# Mutating an antibody against 5-hydroxyisourate hydrolase

The target was 5-hydroxyisourate hydrolase, an enzyme of urate breakdown. The site lay mostly across its β-strands, with neighbouring loops and a short stretch of helix.

Target sequence: MKSISTHILDVSRGRPAAGVHVKLDHLSQGDFKRAAVGVTDADGRIRDWQFTLVAGTWRIRFETAAYFENLKEPYFYPYVEIVFDVHDASQHYHVPLLLSAYGFSTYRGS

Starting antibody Fv: VH: EVQLVQSGAEVKKPGSSVKVSCKASGGNFRRYALSWVRQAPGQGLEWMGGIDLRDGITNYAQKFQGRVTITADESTSTAYMELSSLRSEDTAVYYCARSSFADFALLGSWGQGTLVTVSS VL: NFMLTQPHSVSESPGKTVTISCTRSSGSITSSLIYWYQQRPGSAPTTVIYRNDQRPSGVPDRFSGSIDSSSNSASLTISGLKTEDEADYYCQSYSSSGAELVFGGGTKLTVL

Folding the sequences together gives this model.
């Protein structure tokens, strides 16, 4: 129930972005610390990463360059990072990535 | 091709520390992560920790937390592993190994290894 | 926080097939990816399988990897066994928490 989740949708192709390596960091004492790592599955999701959710600032980094290189497509971003605040560590925070080669969007989902 | 060249063998006394270097020649130093893996004589491989060379974030195996420090110097394309409070069971070959950001868990290139012997 | 258990040794004759198992002690084998390394005496390891079943360029197609959820294990299979395949083999995975890499205990393959 309480956690951080993500989902990567390749909006240019209309399908999930599978095989994307994702890193999750938590800001502690002025420095980001690696809390978890994962790889998106066929549905573009990470189902089994585990970490202790605490209040504070968090960062998800998506290693998107390799995804587009495998598709042999030009792209603009070497990676995507999303920084967000967790104010209530008892809640679930869904932070999806809507991805294209030259743009992206994110929002707090449910 | 990128090569990882490590510093030479060392003989150390219990209670001291050792600092092993790993120089990446060729390639883009900042585009990779680097791990340290050790192997005691006749034993298996044991991951000690790693560093993301893009942002300097380190992570360590719980067994080594507090005794190992991993650093990097971009200007010389060299990573370092320092292990403190040495004991005889720390006698091992210490490898550096590199992974790309495309696959953080794949140790795709390895250094030649550095033998560290801890004896009185 | 999990272990990967491999048999200490396996042996088989040239031309035959050998399978080396890698069993995860807690949590599902499918919660992370599996990598396989070959190590000859005096040398650093080299990759033979990555991401469960992928071969790097230059690794012969007689090397294959698989996952068996029912036994909570991964396997490295070497068919058409050759004497140069005699080496130690390690499976490796990772813990998503803390981003630790985890090695199996290693298997000595003898080709008789």
């Amino acid at each position: 129930m309480k956690s951080i989740s993500t989902h990567i949708l390749d909006v240019s192709r209309g399908r999930p972005a599978a095989g994307v390596h994702v890193k999750l960091d938590h800001l502690s004492q002025g420095d980001f610390k690696r809390a978890a790592v994962g790889v998106t599955d066929a549905d573009g999701r990470i189902r089994d990463w585990q970490f202790t959710l605490v209040a504070g600032t968090w960062r998800i980094r998506f290693e998107t360059a390799a995804y587009f290189e495998n598709l042999k497509e030009p792209y603009f971003y070497p990676y995507v990072e999303i920084v967000f605040d967790v104010h209530d560590a008892s809640q679930h925070y869904h932070v999806p990535l809507l991805l294209s080669a030259y743009g992206f969007s994110t929002y707090r989902g449910s | 091709e990128v090569q990882l060249v490590q510093s030479g063998a060392e003989v150390k006394k219990p209670g001291s520390s050792v600092k092993v270097s790993c120089k990446a020649s060729g390639g883009n130093f900042r585009r990779y992560a680097l791990s340290w893996v050790r192997q005691a004589p006749g034993q298996g491989l044991e991951w000690m920790g790693g560093i993301d060379l893009r942002d300097g974030i380190t992570n360590y195996a719980q067994k080594f937390q507090g005794r190992v420090t991993i650093t990097a110097d971009e200007s010389t394309s060299t990573a370092y592993m320092e292990l403190s409070s040495l004991r005889s069971e720390d006698t091992a070959v210490y490898y550096c190994a590199r992974s790309s950001f495309a696959d953080f868990a794949l140790l795709g290139s390895w250094g030649q290894g550095t033998l560290v012997t801890v004896s009185s | 926080n999990f272990m990967l258990t491999q048999p200490h040794s396996v042996s088989e004759s040239p031309g035959k097939t050998v399978t080396i198992s890698c069993t995860r002690s807690s949590g599902s084998i499918t919660s992370s990816l599996i990598y396989w390394y070959q190590q000859r005496p005096g040398s650093a390891p080299t990759t033979v399988i990555y991401r469960n079943d992928q071969r790097p360029s230059g690794v012969p197609d007689r090397f294959s990897g698989s996952i068996d959820s029912s036994s909570n294990s991964a396997s490295l299979t070497i068919s058409g066994l050759k004497t140069e395949d005699e080496a130690d083999y390690y499976c490796q995975s990772y813990s998503s928490s803390g981003a630790e890499l985890v090695f199996g205990g290693g298997t000595k393959l003898t080709v008789l």

Residues are numbered sequentially along each chain, without an antibody numbering scheme. Every structure and outcome here was predicted by computation, and none was checked at the bench. Each mutant was made from, and compared with, the best design so far, called the template.

## Heavy D103N + light Y94R

Heavy D103 in CDR-H3 rested against target H21, and light Y94 in CDR-L3 against target V37. With both mutations installed, the antibody was predicted to be a far inferior binder, and the template stayed. No reliable pose emerged, so contacts could not explain the loss.

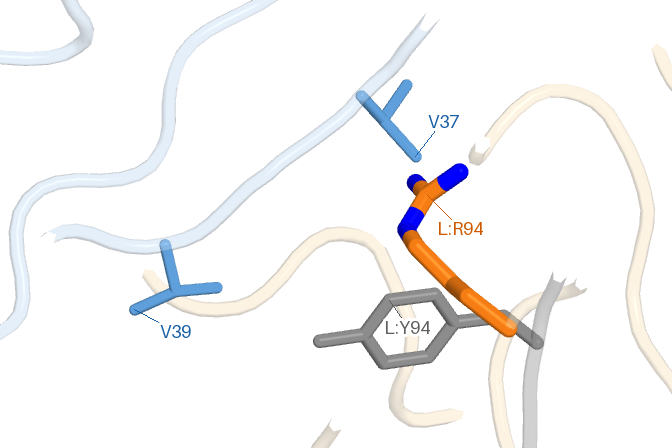
Light Y94R laid onto the template's pose near target V37 and V39, with the old side chain gray, the new one orange and target residues blue. Each close-up shows one of several predicted models, with close polar atoms joined by dashes; the description keeps to bonds found in a majority of the models.

## Heavy D103Y + light S96P

Heavy D103 touched target H21, while light S96 hydrogen-bonded to the backbones of target V37 and D48 and leaned on W49. In this mutant, the modelled interaction was strongly disfavoured, and the pair was dropped. The pose was again uncertain. Proline lacks a backbone NH and may have disturbed the pairing with V37, but either mutation could have been responsible.

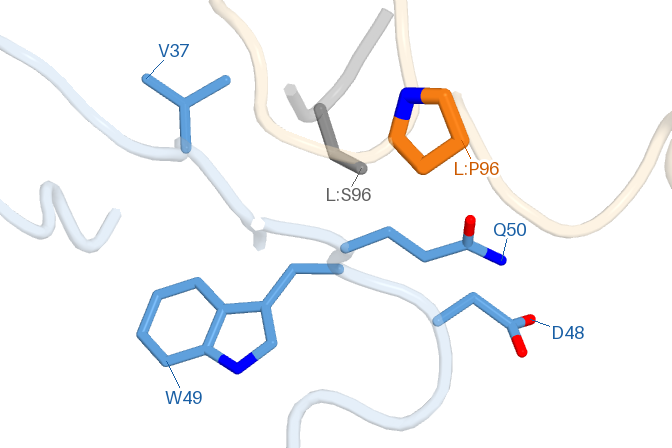
Light S96P laid onto the template's pose, with target V37, D48, W49 and Q50.

## Heavy A102P

Heavy A102 in CDR-H3 only grazed target H21 and A66. The mutation was predicted to benefit binding, and this mutant became the template.

The proline packed against target H21, E63 and A66, perhaps because its ring filled space and stiffened the loop. Heavy R31 gained a salt bridge to target E69 and heavy F101 reached A66, although other contacts lapsed, including the bridge from heavy R54 to target E63.

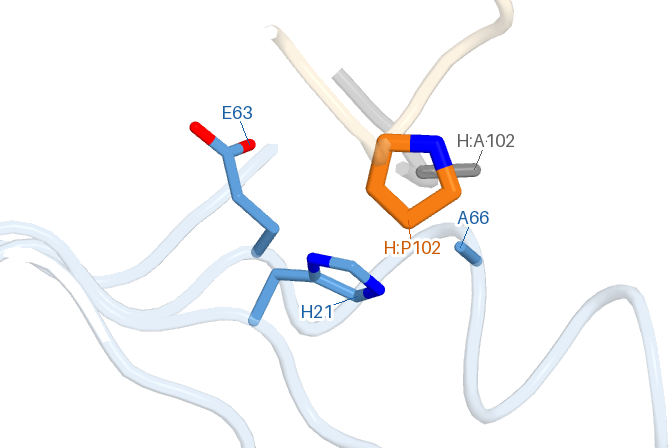
Heavy A102P with target H21, E63 and A66.

## Heavy R54L + light G98P

Heavy R54 in CDR-H2 lay on target Y79, close to the like charge of R61; light G98 brushed target V37. With the pair installed, the computed binder was about equivalent, and the template was retained.

The leucine packed on target R61 and Y79, while the proline found no steady partner. Relief of repulsion may have been offset by losses such as the bridge from heavy R31 to target E69.

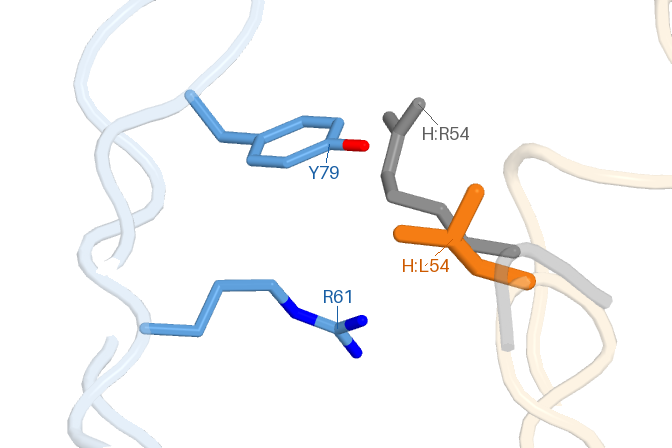
Heavy R54L with target R61 and Y79.

## Light S96F

In this template, light S96 made only glancing contact with target A36, V37 and Q50. Under S96F, the predicted interaction was heavily disfavoured, and the mutation was discarded. Phenylalanine skimmed the same residues, so the contacts left the loss unexplained; its ring may have been too bulky for this loop position.

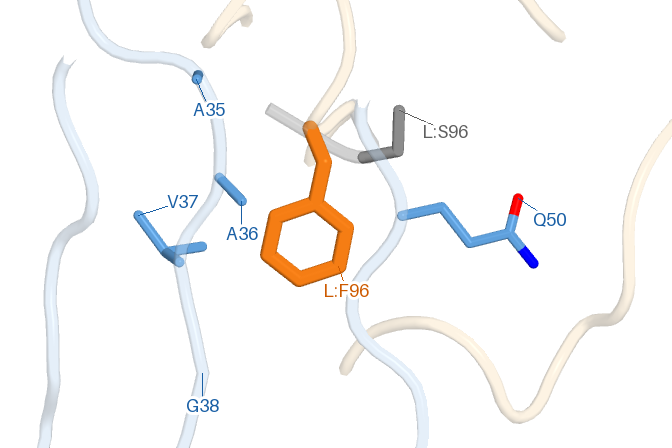
Light S96F with target A35, A36, V37, G38 and Q50.

## Light S96T + light E100Y

Light S96 still grazed target A36, V37 and Q50, and light E100 had no stable target contact. The pair was computed to be beneficial for binding and entered the template.

Threonine hydrogen-bonded to the backbones of target V37 and D48 and packed on W49, as serine had at the start. Light S97 and G98 bonded to the backbones of target Q50 and A35, respectively. The β-branched threonine may have steadied an extended loop, although light Y100, still without a target partner, could have helped indirectly.

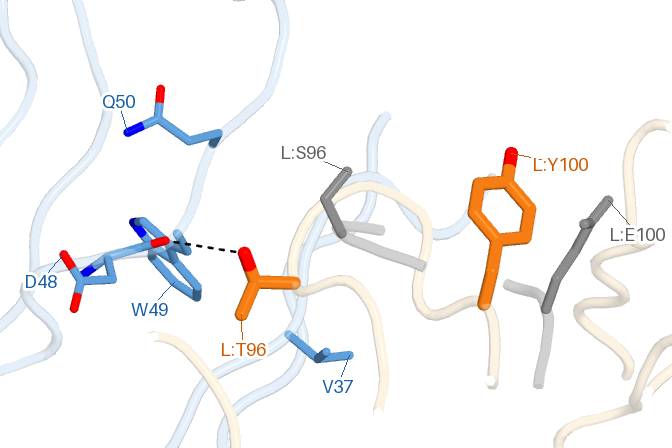
Light S96T + light E100Y with target V37, D48, W49 and Q50.

## Heavy A33D + heavy P102A

Heavy A33 in CDR-H1 made no lasting contact, whereas heavy P102 sat against target H21 and A66. With these mutations installed, the antibody was expected to bind about equally well, so the template stood.

The aspartate formed a salt bridge with target K23, and the alanine's backbone hydrogen-bonded to H21. Since proline had earlier outperformed alanine, a gain from the aspartate may have cancelled the cost of reverting.

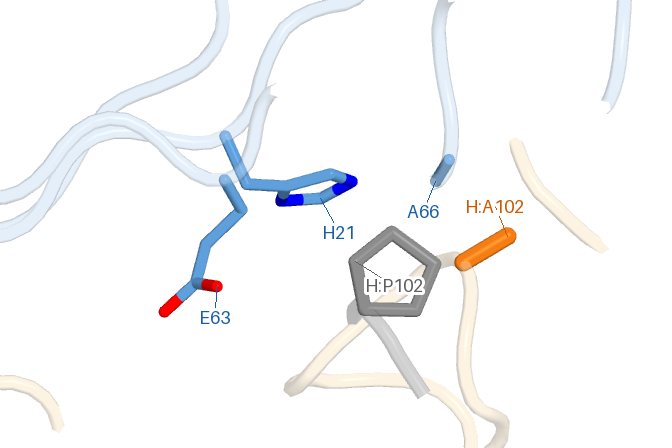
Heavy P102A with target H21, E63 and A66.

## Heavy F101V + light G98Q

Heavy F101 touched target A66, and light G98 shared a backbone hydrogen bond with target A35. Under this pair, the modelled interaction was sharply disfavoured, and neither mutation was kept.

Valine touched target E63 instead. Glutamine preserved the A35 bond, but light T96 and S97 lost theirs to target D48 and Q50. Losing the aromatic ring, disturbing CDR-L3, or both could explain the result.

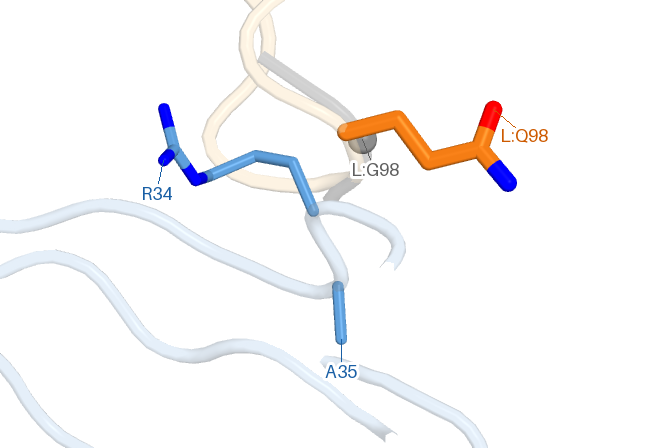
Light G98Q with target R34 and A35.

## Heavy A33D + light I34V

Neither heavy A33 nor light I34, in CDR-L1, touched the target consistently. Together the mutations were predicted to benefit binding, and both were carried forward.

Heavy D33 again bridged to target K23, now with heavy P102 in place, and heavy R54 regained its bridge to target E63. Light V34 stayed out of contact. The added charge pair seemed the likelier cause, though it was never tested alone.

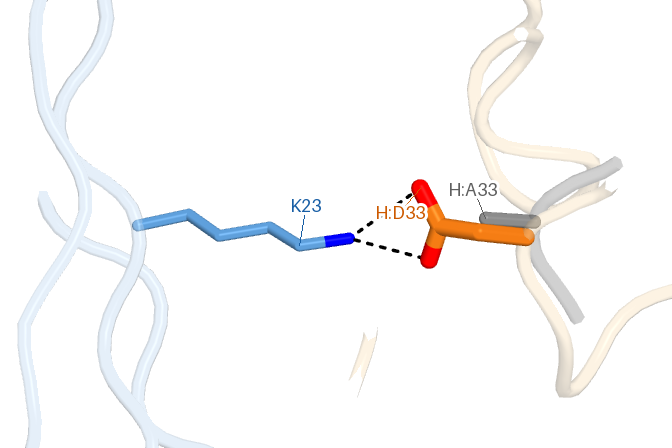
Heavy A33D with target K23.

## Heavy D103Y + heavy F104L

Heavy D103 lay against target H21, and its neighbour F104 against target V37. With both replaced, the predicted binder was much inferior and was set aside.

Tyrosine scarcely reached H21, while leucine packed there instead of on V37. CDR-H3 may have fitted these strands less well, but the two effects could not be separated.

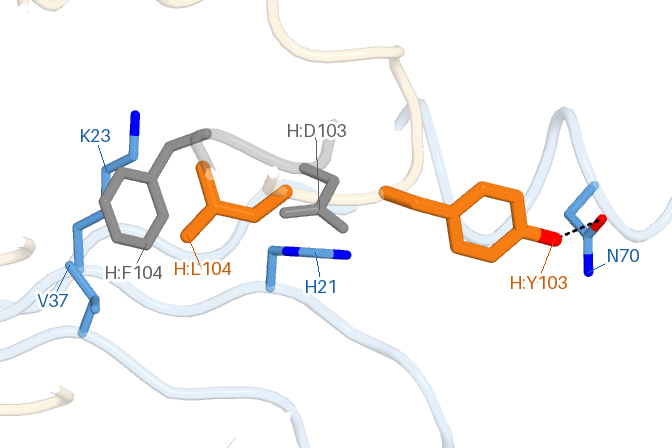
Heavy D103Y + heavy F104L with target H21, K23, V37 and N70.

## Heavy R31Y + heavy D103H

Heavy R31 in CDR-H1 formed a salt bridge with target E69, and heavy D103 touched target H21. In this mutant, the computed interaction was strongly disfavoured, leaving the template unchanged.

Tyrosine gave up the bridge and only brushed target P78. Histidine both packed on and hydrogen-bonded to H21, so contact there did not ensure a good outcome. The aspartate's charge or its influence on loop shape may have mattered more.

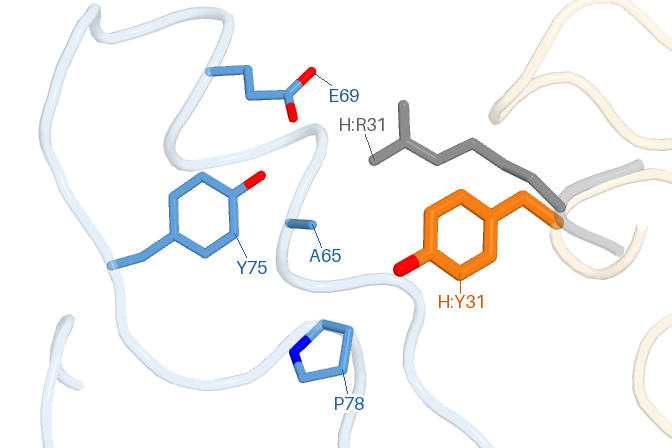
Heavy R31Y with target A65, E69, Y75 and P78.

## Heavy D55Q + light A99I

Heavy D55 in CDR-H2 bridged to target R34, R59 and R61, despite sitting near the acidic D25. Light A99 touched target V37. The pair was predicted to be highly detrimental to binding and was rejected.

Glutamine hydrogen-bonded to target R34 and E81 and lay on R61, which also lost its bridge to heavy D52. Isoleucine packed on target R34 and V37. These neutral contacts probably could not replace charge pairing in so basic a patch.

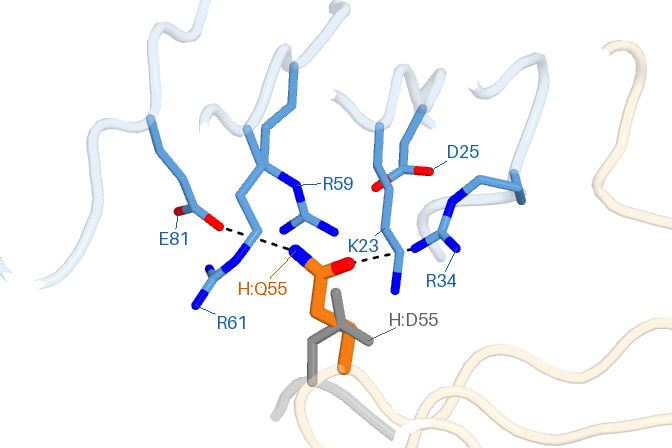
Heavy D55Q with target K23, D25, R34, R59, R61 and E81.

## Light S31D + light L33W

In CDR-L1, light S31 just reached target D48, and light L33 skimmed target V39. With the pair installed, the modelled binder was roughly equivalent and was not adopted.

Tryptophan packed on target H21 and V39, while aspartate held no steady contact. Either the extra packing added little, or placing an acid near target D48 offset it.

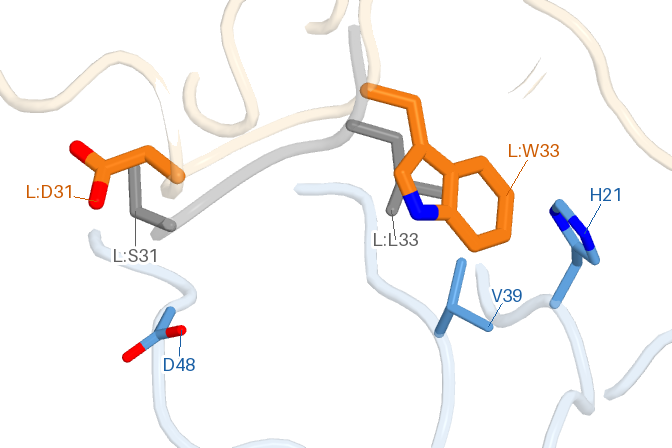
Light S31D + light L33W with target H21, V39 and D48.

## Heavy D52S + heavy D55E

Heavy D52 bridged to target K23, R34 and R61, and heavy D55 to target R34, R59 and R61. Under these mutations, the predicted interaction was greatly disfavoured, and the template remained.

Serine lost touch with the target. Glutamate bridged to target K23 and R34 but approached the like-charged E63, and more distant contacts with target A66, E69 and Y79 disappeared. Both the amount and the placement of negative charge may have mattered.

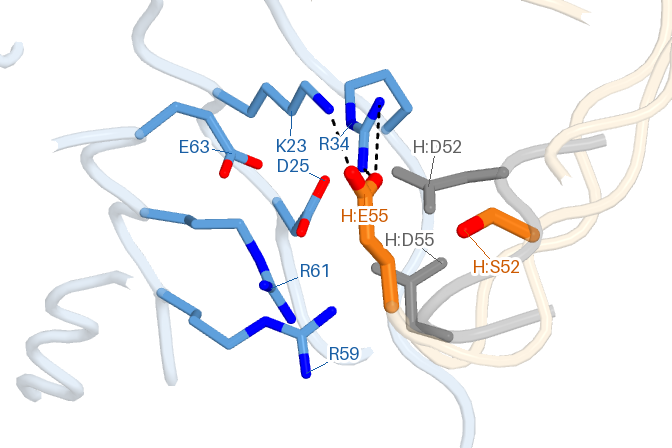
Heavy D52S + heavy D55E with target K23, D25, R34, R59, R61 and E63.

## Heavy R54Q + heavy I57Y

Heavy R54 lay along target R61 and Y79 and bridged to E63; heavy I57 rested on target F32 and R34. The pair was computed to be detrimental to binding and was not kept.

Glutamine retained the packing and hydrogen-bonded to Y79 but lost the bridge. Tyrosine touched target K33 and R34, leaving F32. Either loss might have accounted for the decline.

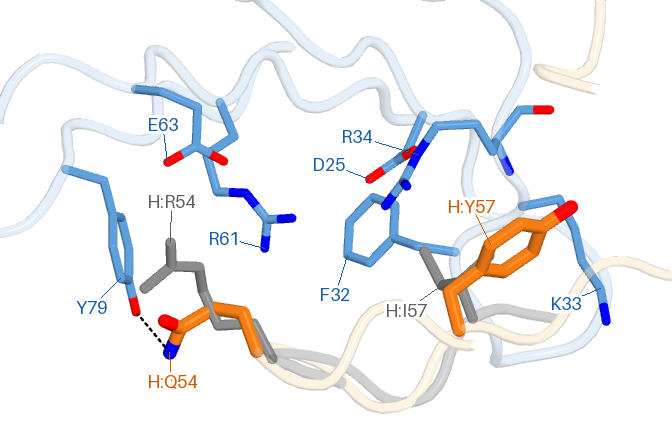
Heavy R54Q + heavy I57Y with target D25, F32, K33, R34, R61, E63 and Y79.

## Heavy R31G

Heavy R31 was paired with target E69. With glycine installed, the antibody was predicted to be a comparable binder, and the template kept its arginine.

Glycine made no stable contact, and heavy F101 shifted from target A66 to E63. The E69 bridge thus appeared dispensable. That pointed to D103H in the earlier heavy R31Y + D103H mutant, although tyrosine could have carried its own cost.

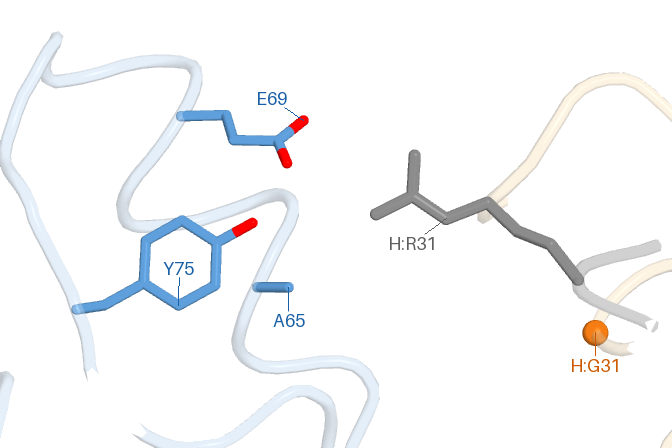
Heavy R31G with target A65, E69 and Y75.

## The final design

The best design carried heavy A33D + A102P and light I34V + S96T + E100Y, and was predicted to bind far better than the starting antibody.

Final sequence: VH: EVQLVQSGAEVKKPGSSVKVSCKASGGNFRRYDLSWVRQAPGQGLEWMGGIDLRDGITNYAQKFQGRVTITADESTSTAYMELSSLRSEDTAVYYCARSSFPDFALLGSWGQGTLVTVSS VL: NFMLTQPHSVSESPGKTVTISCTRSSGSITSSLVYWYQQRPGSAPTTVIYRNDQRPSGVPDRFSGSIDSSSNSASLTISGLKTEDEADYYCQSYSTSGAYLVFGGGTKLTVL

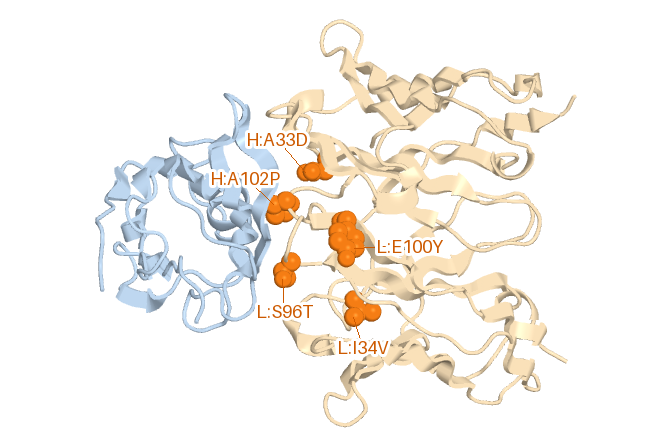
The whole final complex, with the target pale blue, the antibody pale orange and side chains that differ from the start as orange spheres.

## What this target wanted

The predictions favoured acidic side chains facing target K23, R34, R59 and R61, supplied by aspartates at heavy 33, 52 and 55. Beside them, heavy R54 and I57 provided packing on target Y79 and F32.

In CDR-H3 they favoured proline over alanine at heavy 102, against target H21, E63 and A66, the only gain traced to a single mutation. They also supported keeping the aromatic heavy F101 and F104 and the small, acidic D103. Every mutant that replaced one of these fared far worse, though each carried a second mutation.

Along target A35 to V37, the predictions favoured backbone pairing with CDR-L3, with a small polar residue such as threonine at light 96, and light Y94 and A99 packed on V37. They argued against phenylalanine at light 96 and, less directly, against proline there or removing acids from CDR-H2. More contact was not always better: neither the salt bridge to target E69 nor a larger ring on V39 brought a clear predicted benefit.